Shaping a Minibinder for Ribosome-Binding Factor A

A phenylalanine flanked by isoleucines stands out on a helix near the C-terminus of the target, ribosome-binding factor A. The binding site runs from this hydrophobic patch to a neighbouring strand and its surrounding loops. The binder is an 81-residue, three-helix miniprotein.

Target sequence: MNWRSDKLKSMFLEELNMVISKREDLKEIAFFTITDVELIDEGKILNVYFSVYDTKEKLNEKIEILTAKLNEISNEIKGKIRKRIRTKFVPNIVFKYDNTPDRASRIEEIFKKINSKYSY

Starting binder: DDFLDIPLTKSELIGLVGLAYQALQEIKKSISPEEYEELKKKLVQLMREIASVNSEDKLQELKPKFLEIFREVKEAIKKAQ

The two are predicted to dock like this:
């Protein structure tokens, strides 16, 4: 287990959510959440995974537009995170669409249970 | 009932709000624009509240709010049938 990586992961997730939640221009593009982060290249790159919620017909287009926008502003987001956590080093940020099946399955299973209470 | 006992992370609760939003989007054309915008506003505001939470106790307090809003979404889906 990489204790340092897990601590950094939780820290970056929290700060990313705080910075991104205030961006109304992102919310106008798509309804989305940050789902995970991954530190690679000896801590020099932070991969940030996100999920998008919409109808199947609109989903691929919104993924493309949101991915482009998030990566266009990644240096601005990095700068805001640096101010908030006051560390010597904040990695370069790369945003990627999250298609991890296991995580989606748990959330979908919980949602299905809640939804089934209205069966008829 | 069982939902309130399930420990959820911030990301997981946000994901559940996202799925409720997706369900609302699927019936957008089948309900009035006023009802659609009211429910969308509640889901967006809940998303912002969840993202702003910085304590476990306050995060768990938002689970009943999700259930209340999701119940309203389910009622809208039922009416749209």
């Amino acid at each position: 287990m990489n204790w340092r990586s897990d601590k950094l992961k939780s820290m970056f997730l929290e700060e990313l959510n705080m910075v991104i939640s205030k961006r109304e221009d992102l919310k106008e593009i798509a309804f989305f959440t940050i789902t995970d982060v991954e530190l690679i290249d000896e801590g020099k790159i932070l991969n940030v995974y996100f999920s998008v919620y919409d109808t199947k017909e609109k989903l691929n287009e919104k993924i493309e537009i949101l991915t482009a926008k998030l990566n266009e502003i990644s240096n601005e987001i990095k700068g805001k995170i640096r101010k908030r956590i006051r560390t010597k080093f904040v990695p370069n940020i790369v945003f990627k669409y999250d298609n991890t099946p296991d995580r989606a399955s748990r959330i979908e299973e919980i949602f299905k249970k809640i939804n089934s209470k209205y069966s008829y | 009932d069982d939902f309130l006992d399930i420990p959820l992370t911030k990301s997981e609760l946000i994901g559940l709000v996202g799925l409720a939003y997706q369900a609302l989007q699927e019936i957008k054309k089948s309900i009035s624009p006023e009802e659609y915008e009211e429910l969308k506003k509640k889901l967006v505001q809940l998303m912002r509240e969840i993202a702003s939470v910085n304590s476990e106790d306050k995060l768990q307090e938002l689970k009943p709010k999700f259930l209340e809003i999701f119940r309203e979404v389910k009622e809208a889906i039922k009416k749209a049938q």

All structures and outcomes here are computed predictions, and none has been checked by experiment.

At the start, binder L16, L19 and F70 surround target F111, while binder Y21 and M47 lie against target F31. Each variant is made from the best design so far and compared with it.

What happens when the binder takes L8N, Y21E and R48A?

Result: A large predicted loss. Originally Y21 rests on target F31, while L8 and R48 only graze the target. The variant cannot be placed reliably, so its contacts are unknown. A carboxylate is plausibly a poor partner for a phenyl ring, but the three mutations cannot be separated.

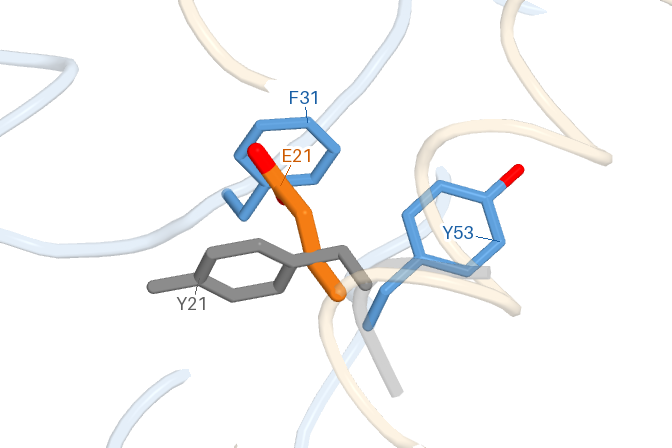
Y21E laid onto the earlier pose near target F31 and Y53, with the old side chain gray, the new one orange and target residues blue. Here and below, any dashes link polar atoms that lie close in one sampled model; the discussion ignores those that don't recur across predictions.

How does the binder fare with S11F, E26R and F66L?

Result: It ranks worse. S11 has no lasting target contact, and E26 and F66 only brush target T55 and I114, respectively. The variant's position is uncertain, and those sparse contacts do not explain the loss.

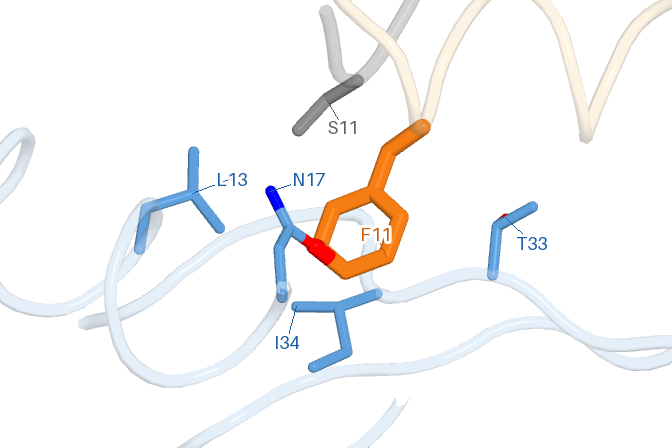
S11F with target L13, N17, T33 and I34.

What comes of Y21N, L67M and K74E?

Result: A predicted loss. The mutations remove the ring lying on target F31 and reverse the charge of K74, which hydrogen-bonds to the backbone of target I114. L67 is only marginally in contact. Any of the changes could matter, and there is no dependable model of the new complex.

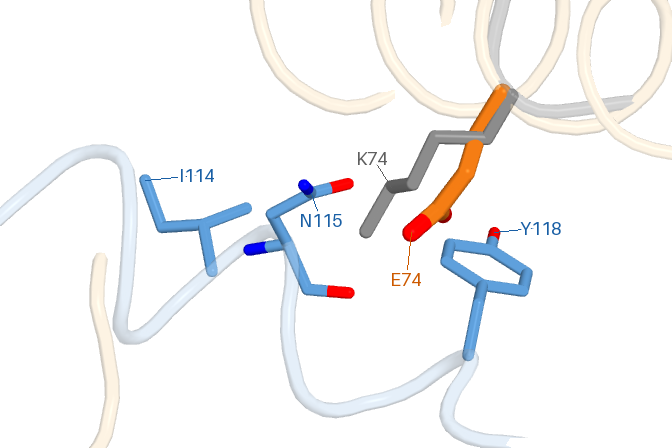
K74E laid onto the earlier pose, with target I114, N115 and Y118.

Where does a variant with E12W, G15F and F70Y rank?

Result: Worse than the starting design. Tryptophan cannot keep the salt bridge from E12 to target R106. G15F adds bulk near target Y53 and I107, and F70Y adds a hydroxyl to a ring seated against target F111 and I114. Crowding is possible, though the binder's placement is too uncertain to tell.

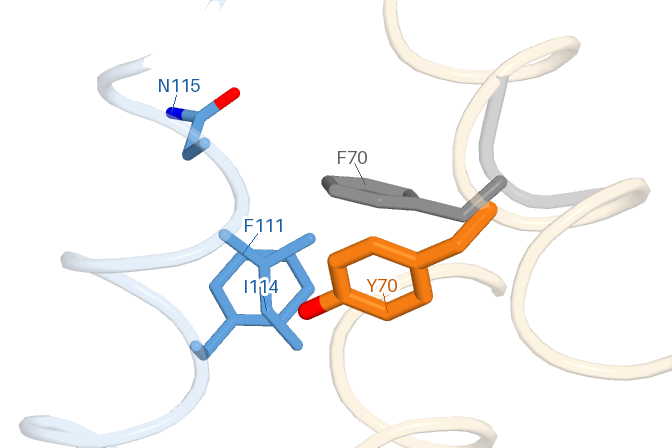
F70Y laid onto the earlier pose, with target F111, I114 and N115.

What is the effect of D1W, L16A and E26P?

Result: The prediction is a loss. L16 nestles among target I107, I110 and F111, a space alanine is probably too small to fill, and proline may distort the binder's first helix. D1 only skims target K117. No reliable arrangement emerges to test either explanation.

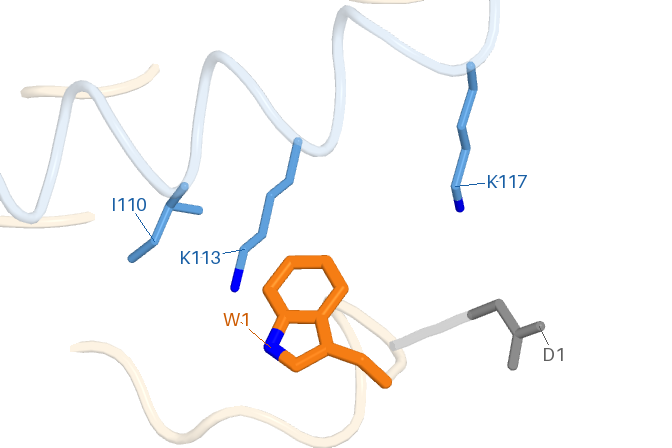
D1W laid onto the earlier pose, with target I110, K113 and K117.

How do L19K, Y21F and F66E change the ranking?

Result: Hardly at all, so the starting design stays. K19 keeps contact with target I107 and F111 and forms a salt bridge with target E108, showing how lysine can offer both a hydrocarbon stem and a charge. F21 meets target F31 and Y53. However, E66 makes no stable contact, binder F70 leaves target F111 and N115, and binder K74 loses its hydrogen bond. These changes may cancel.

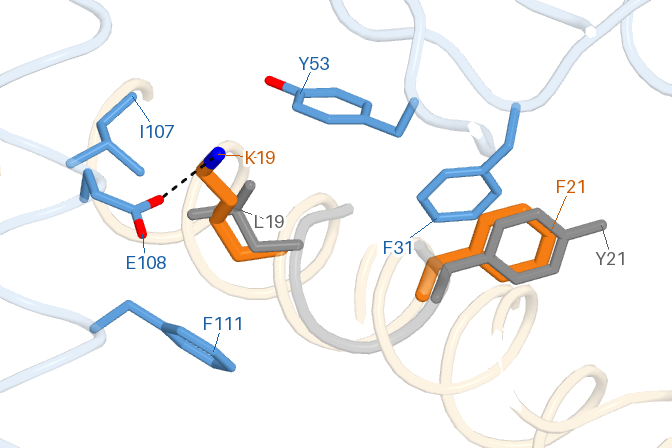
L19K and Y21F with target F31, Y53, I107, E108 and F111.

What follows from K29G, L59K and K74M?

Result: The ranking is about level, and the mutations are not kept. Binder positions 29 and 59 have no persistent target contact before or after. M74 trades the lysine's contacts for one with target S119, while binder I6 reaches target I110. The K74 hydrogen bond appears dispensable in this setting.

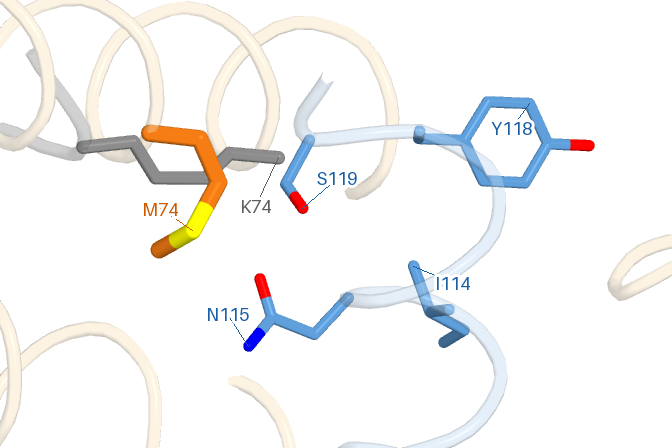
K74M with target I114, N115, Y118 and S119.

What do S11T, G15Q and V44Y do together?

Result: They bring a predicted gain, and this becomes the best design so far. Where valine only grazed target F31, Y44 lies against it and target K27, and hydrogen-bonds to the K27 backbone. Q15 spans target T35 and I107, a reach glycine lacks, and T11 makes light contacts. Binder K10 also gains a salt bridge with target E14. Filling open space with side chains that can both pack and hydrogen-bond probably helps, though no single mutation can take the credit.

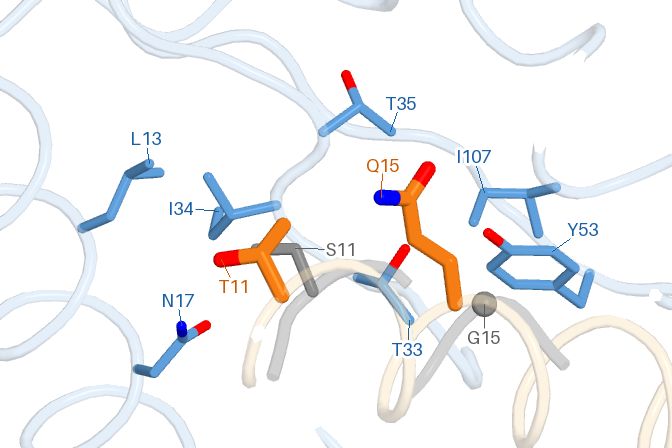
G15Q and S11T with target L13, N17, T33, I34, T35, Y53 and I107.

How does this design respond to Q22W and K74L?

Result: It ranks far worse. W22 contacts target Y53 as glutamine did, finding no new partner for its bulk. L74 still touches target Y118 but loses the hydrogen bonds to the target backbone at I114 and Y118. Since K74M was tolerated earlier, lost hydrogen bonding is at most an uncertain explanation, and the tryptophan may contribute.

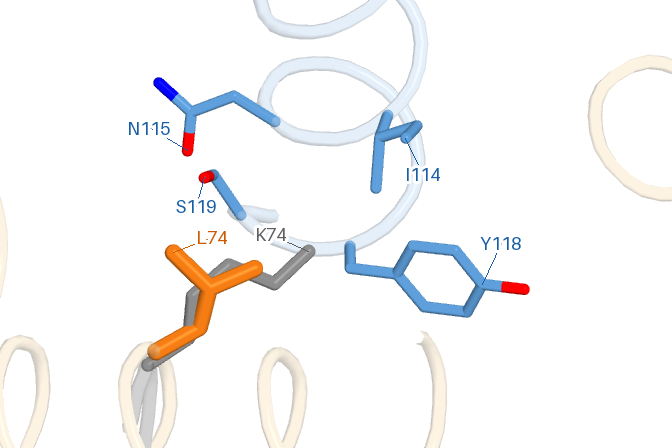
K74L with target I114, N115, Y118 and S119.

What happens with Y21Q, R48H and F70L?

Result: The predicted loss is large. Q21 gives up the tyrosine's contacts with target F31 and Y53, and L70 keeps target F111 and I114 but loses N115. H48 hydrogen-bonds to target E14, yet the whole binder shifts, and its L19 parts from target I107 and E108. The lost aromatic rings may have helped hold it in register.

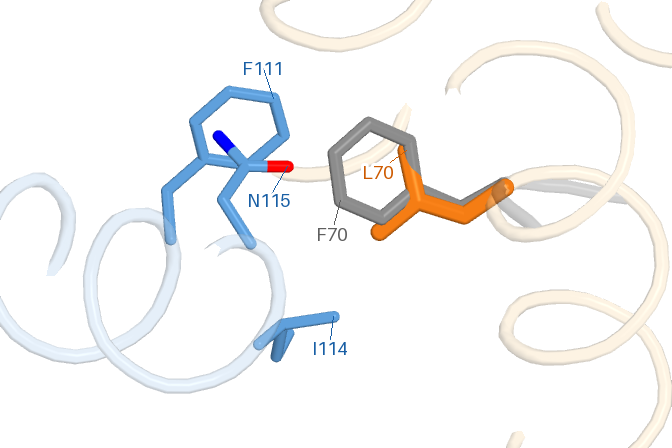
F70L with target F111, I114 and N115, the old binder laid onto the new pose.

Where do I14K and R48D leave the design?

Result: It ranks far better, and both mutations are carried forward. R48 held a positive charge close to target K27, whereas D48 forms a salt bridge with it. K14 preserves the isoleucine's contact with target T33 and adds a hydrogen bond to target N17, while binder V17 settles on target F31. Turning repulsion into attraction is a likely contributor, although neither mutation is tested alone.

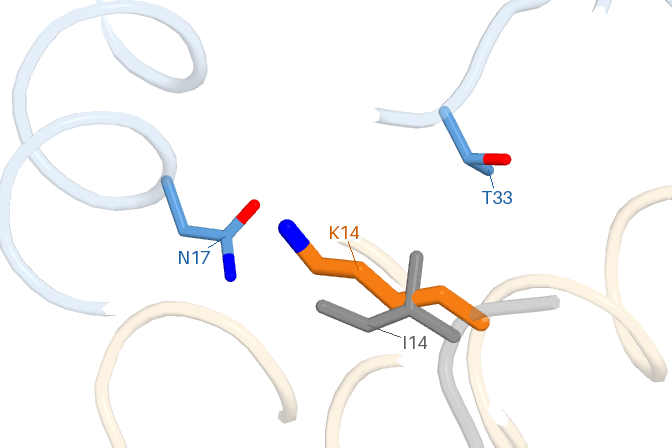
I14K with target N17 and T33.

What is the outcome of L4E, L16H and F70K?

Result: A predicted loss. L16 was in contact with target I107, I110, F111 and I114, but H16 merely brushes F111. Neither E4 nor K70 holds a target contact, and binder E12 loses its salt bridge with target R106. Polar replacements at binder positions 16 and 70 together seem to leave the hydrophobic patch poorly covered.

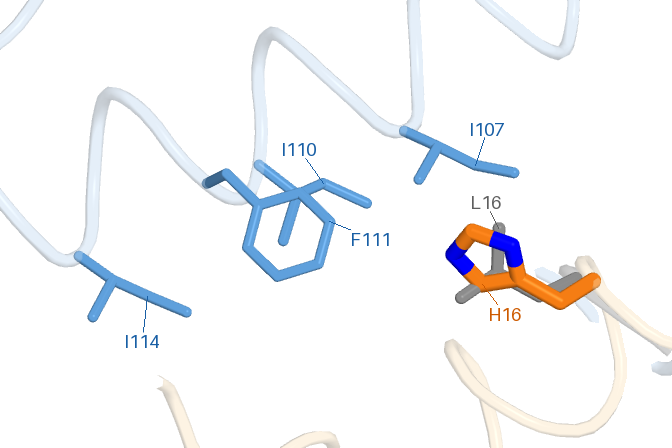
L16H with target I107, I110, F111 and I114.

What if L16H is paired with P7V?

Result: This variant ranks worse. H16 reaches target I110 and I114 but loses the leucine's packing with I107 and F111. Binder position 7 has no lasting contact as either residue, so suspicion falls on the flat, polar histidine, which likely fits this patch less well than leucine.

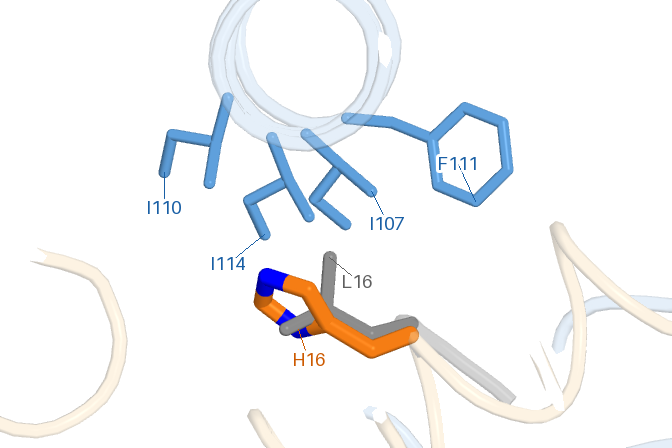
L16H beside target I107, I110, F111 and I114.

How do L4E, P7V and L16H fare in combination?

Result: They give a large predicted loss. E4 touches target K117, but H16 retains only target I110, and binder F3 loses its contact there. L4E is the sole difference from the previous variant and appears to add a cost here. All three variants with H16 rank worse, which points to the value of leucine without isolating it.

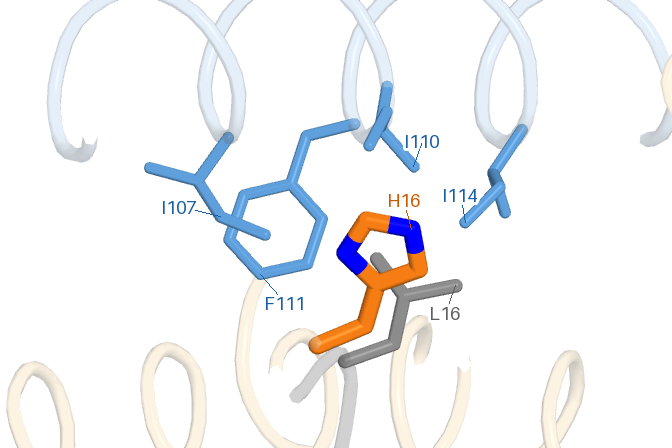
L16H shown with target I107, I110, F111 and I114.

What do K14Y, Q22Y and L43I bring?

Result: The design ranks far worse. K14Y replaces the flexible side chain that links target N17 and T33 with a rigid ring, while Q22 and L43 had only faint contacts. The new complex cannot be modelled with confidence. An aromatic residue at binder position 22 again accompanies a large loss, though again alongside other mutations.

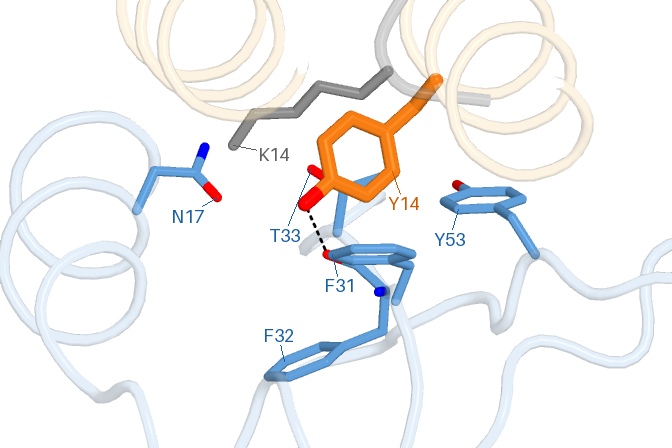
K14Y with target N17, F31, F32, T33 and Y53.

How does a variant with T11S, K14L and Y44F compare?

Result: It shows a predicted loss. L14 still meets target T33, and F44 still lies against target K27 and F31, but their predecessors' hydrogen bonds to target N17 and the K27 backbone are gone. New bonds from S11 to the target backbone at I34 and T35 apparently do not compensate. This suggests that the polar tip of K14, Y44 or both is useful.

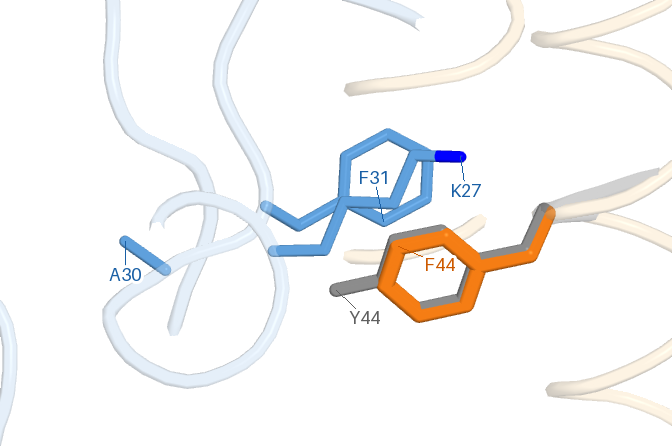
Y44F with target K27, A30 and F31.

What comes of P7V, M47N and F70K?

Result: A predicted gain, and the mutations are kept. K70 lies along target F111 and I114 and hydrogen-bonds to target N115, while binder A20 and F66 close in on F111. N47 keeps target F31 but not T33, and V7 stays out of contact. The gain comes despite lost hydrogen bonds from binder K14 to target N17 and from binder K74 to target Y118. K70 made no stable contact in the variant with H16, so its fit may depend on L16, although its own contribution is not isolated.

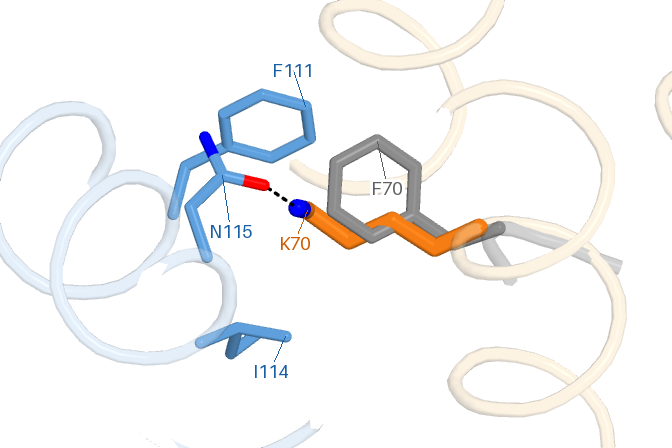
F70K with target F111, I114 and N115.

This last variant is the best design overall. It carries P7V, S11T, I14K, G15Q, V44Y, M47N, R48D and F70K, ranks far better than the start, and has a confidently predicted interface.

Final binder: DDFLDIVLTKTELKQLVGLAYQALQEIKKSISPEEYEELKKKLYQLNDEIASVNSEDKLQELKPKFLEIKREVKEAIKKAQ

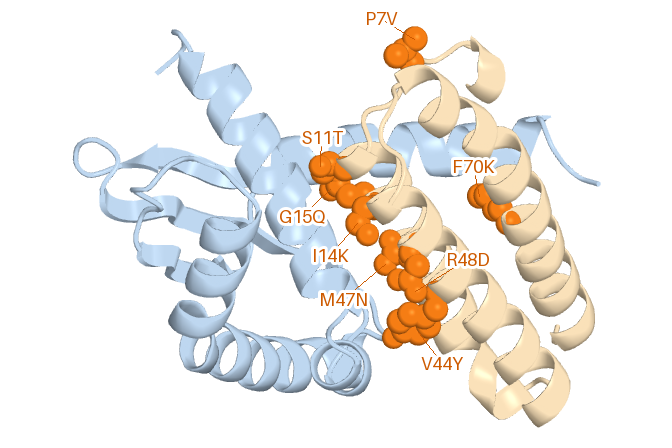
The whole final complex, with the target pale blue, the binder pale orange and side chains that differ from the start as orange spheres.

Against this target, the predictions favor nonpolar cover for the helix bearing I107, I110, F111 and I114. Binder L16 sits at the centre, supported by F3, L19, A20, F66 and L67. At the edge, binder position 70 accommodates a lysine that both packs and hydrogen-bonds, and an acid at position 12 pairs with target R106.

Around target F31, they favor aromatic rings at binder positions 21 and 44, with tyrosine at 44 also bonding to the target backbone. Binder Q15 and K14 supply long, polar-tipped side chains that reach the target strand at T35 and T33. Charges are best matched, with binder D48 facing target K27 and binder K10 facing target E14.

The predictions disfavor variants with histidine or alanine at binder position 16, a polar non-aromatic residue at 21, a positive charge near target K27, or bulky rings at binder positions 11, 12, 14, 15 or 22. Because every variant combines mutations, these preferences are inferred from patterns across designs.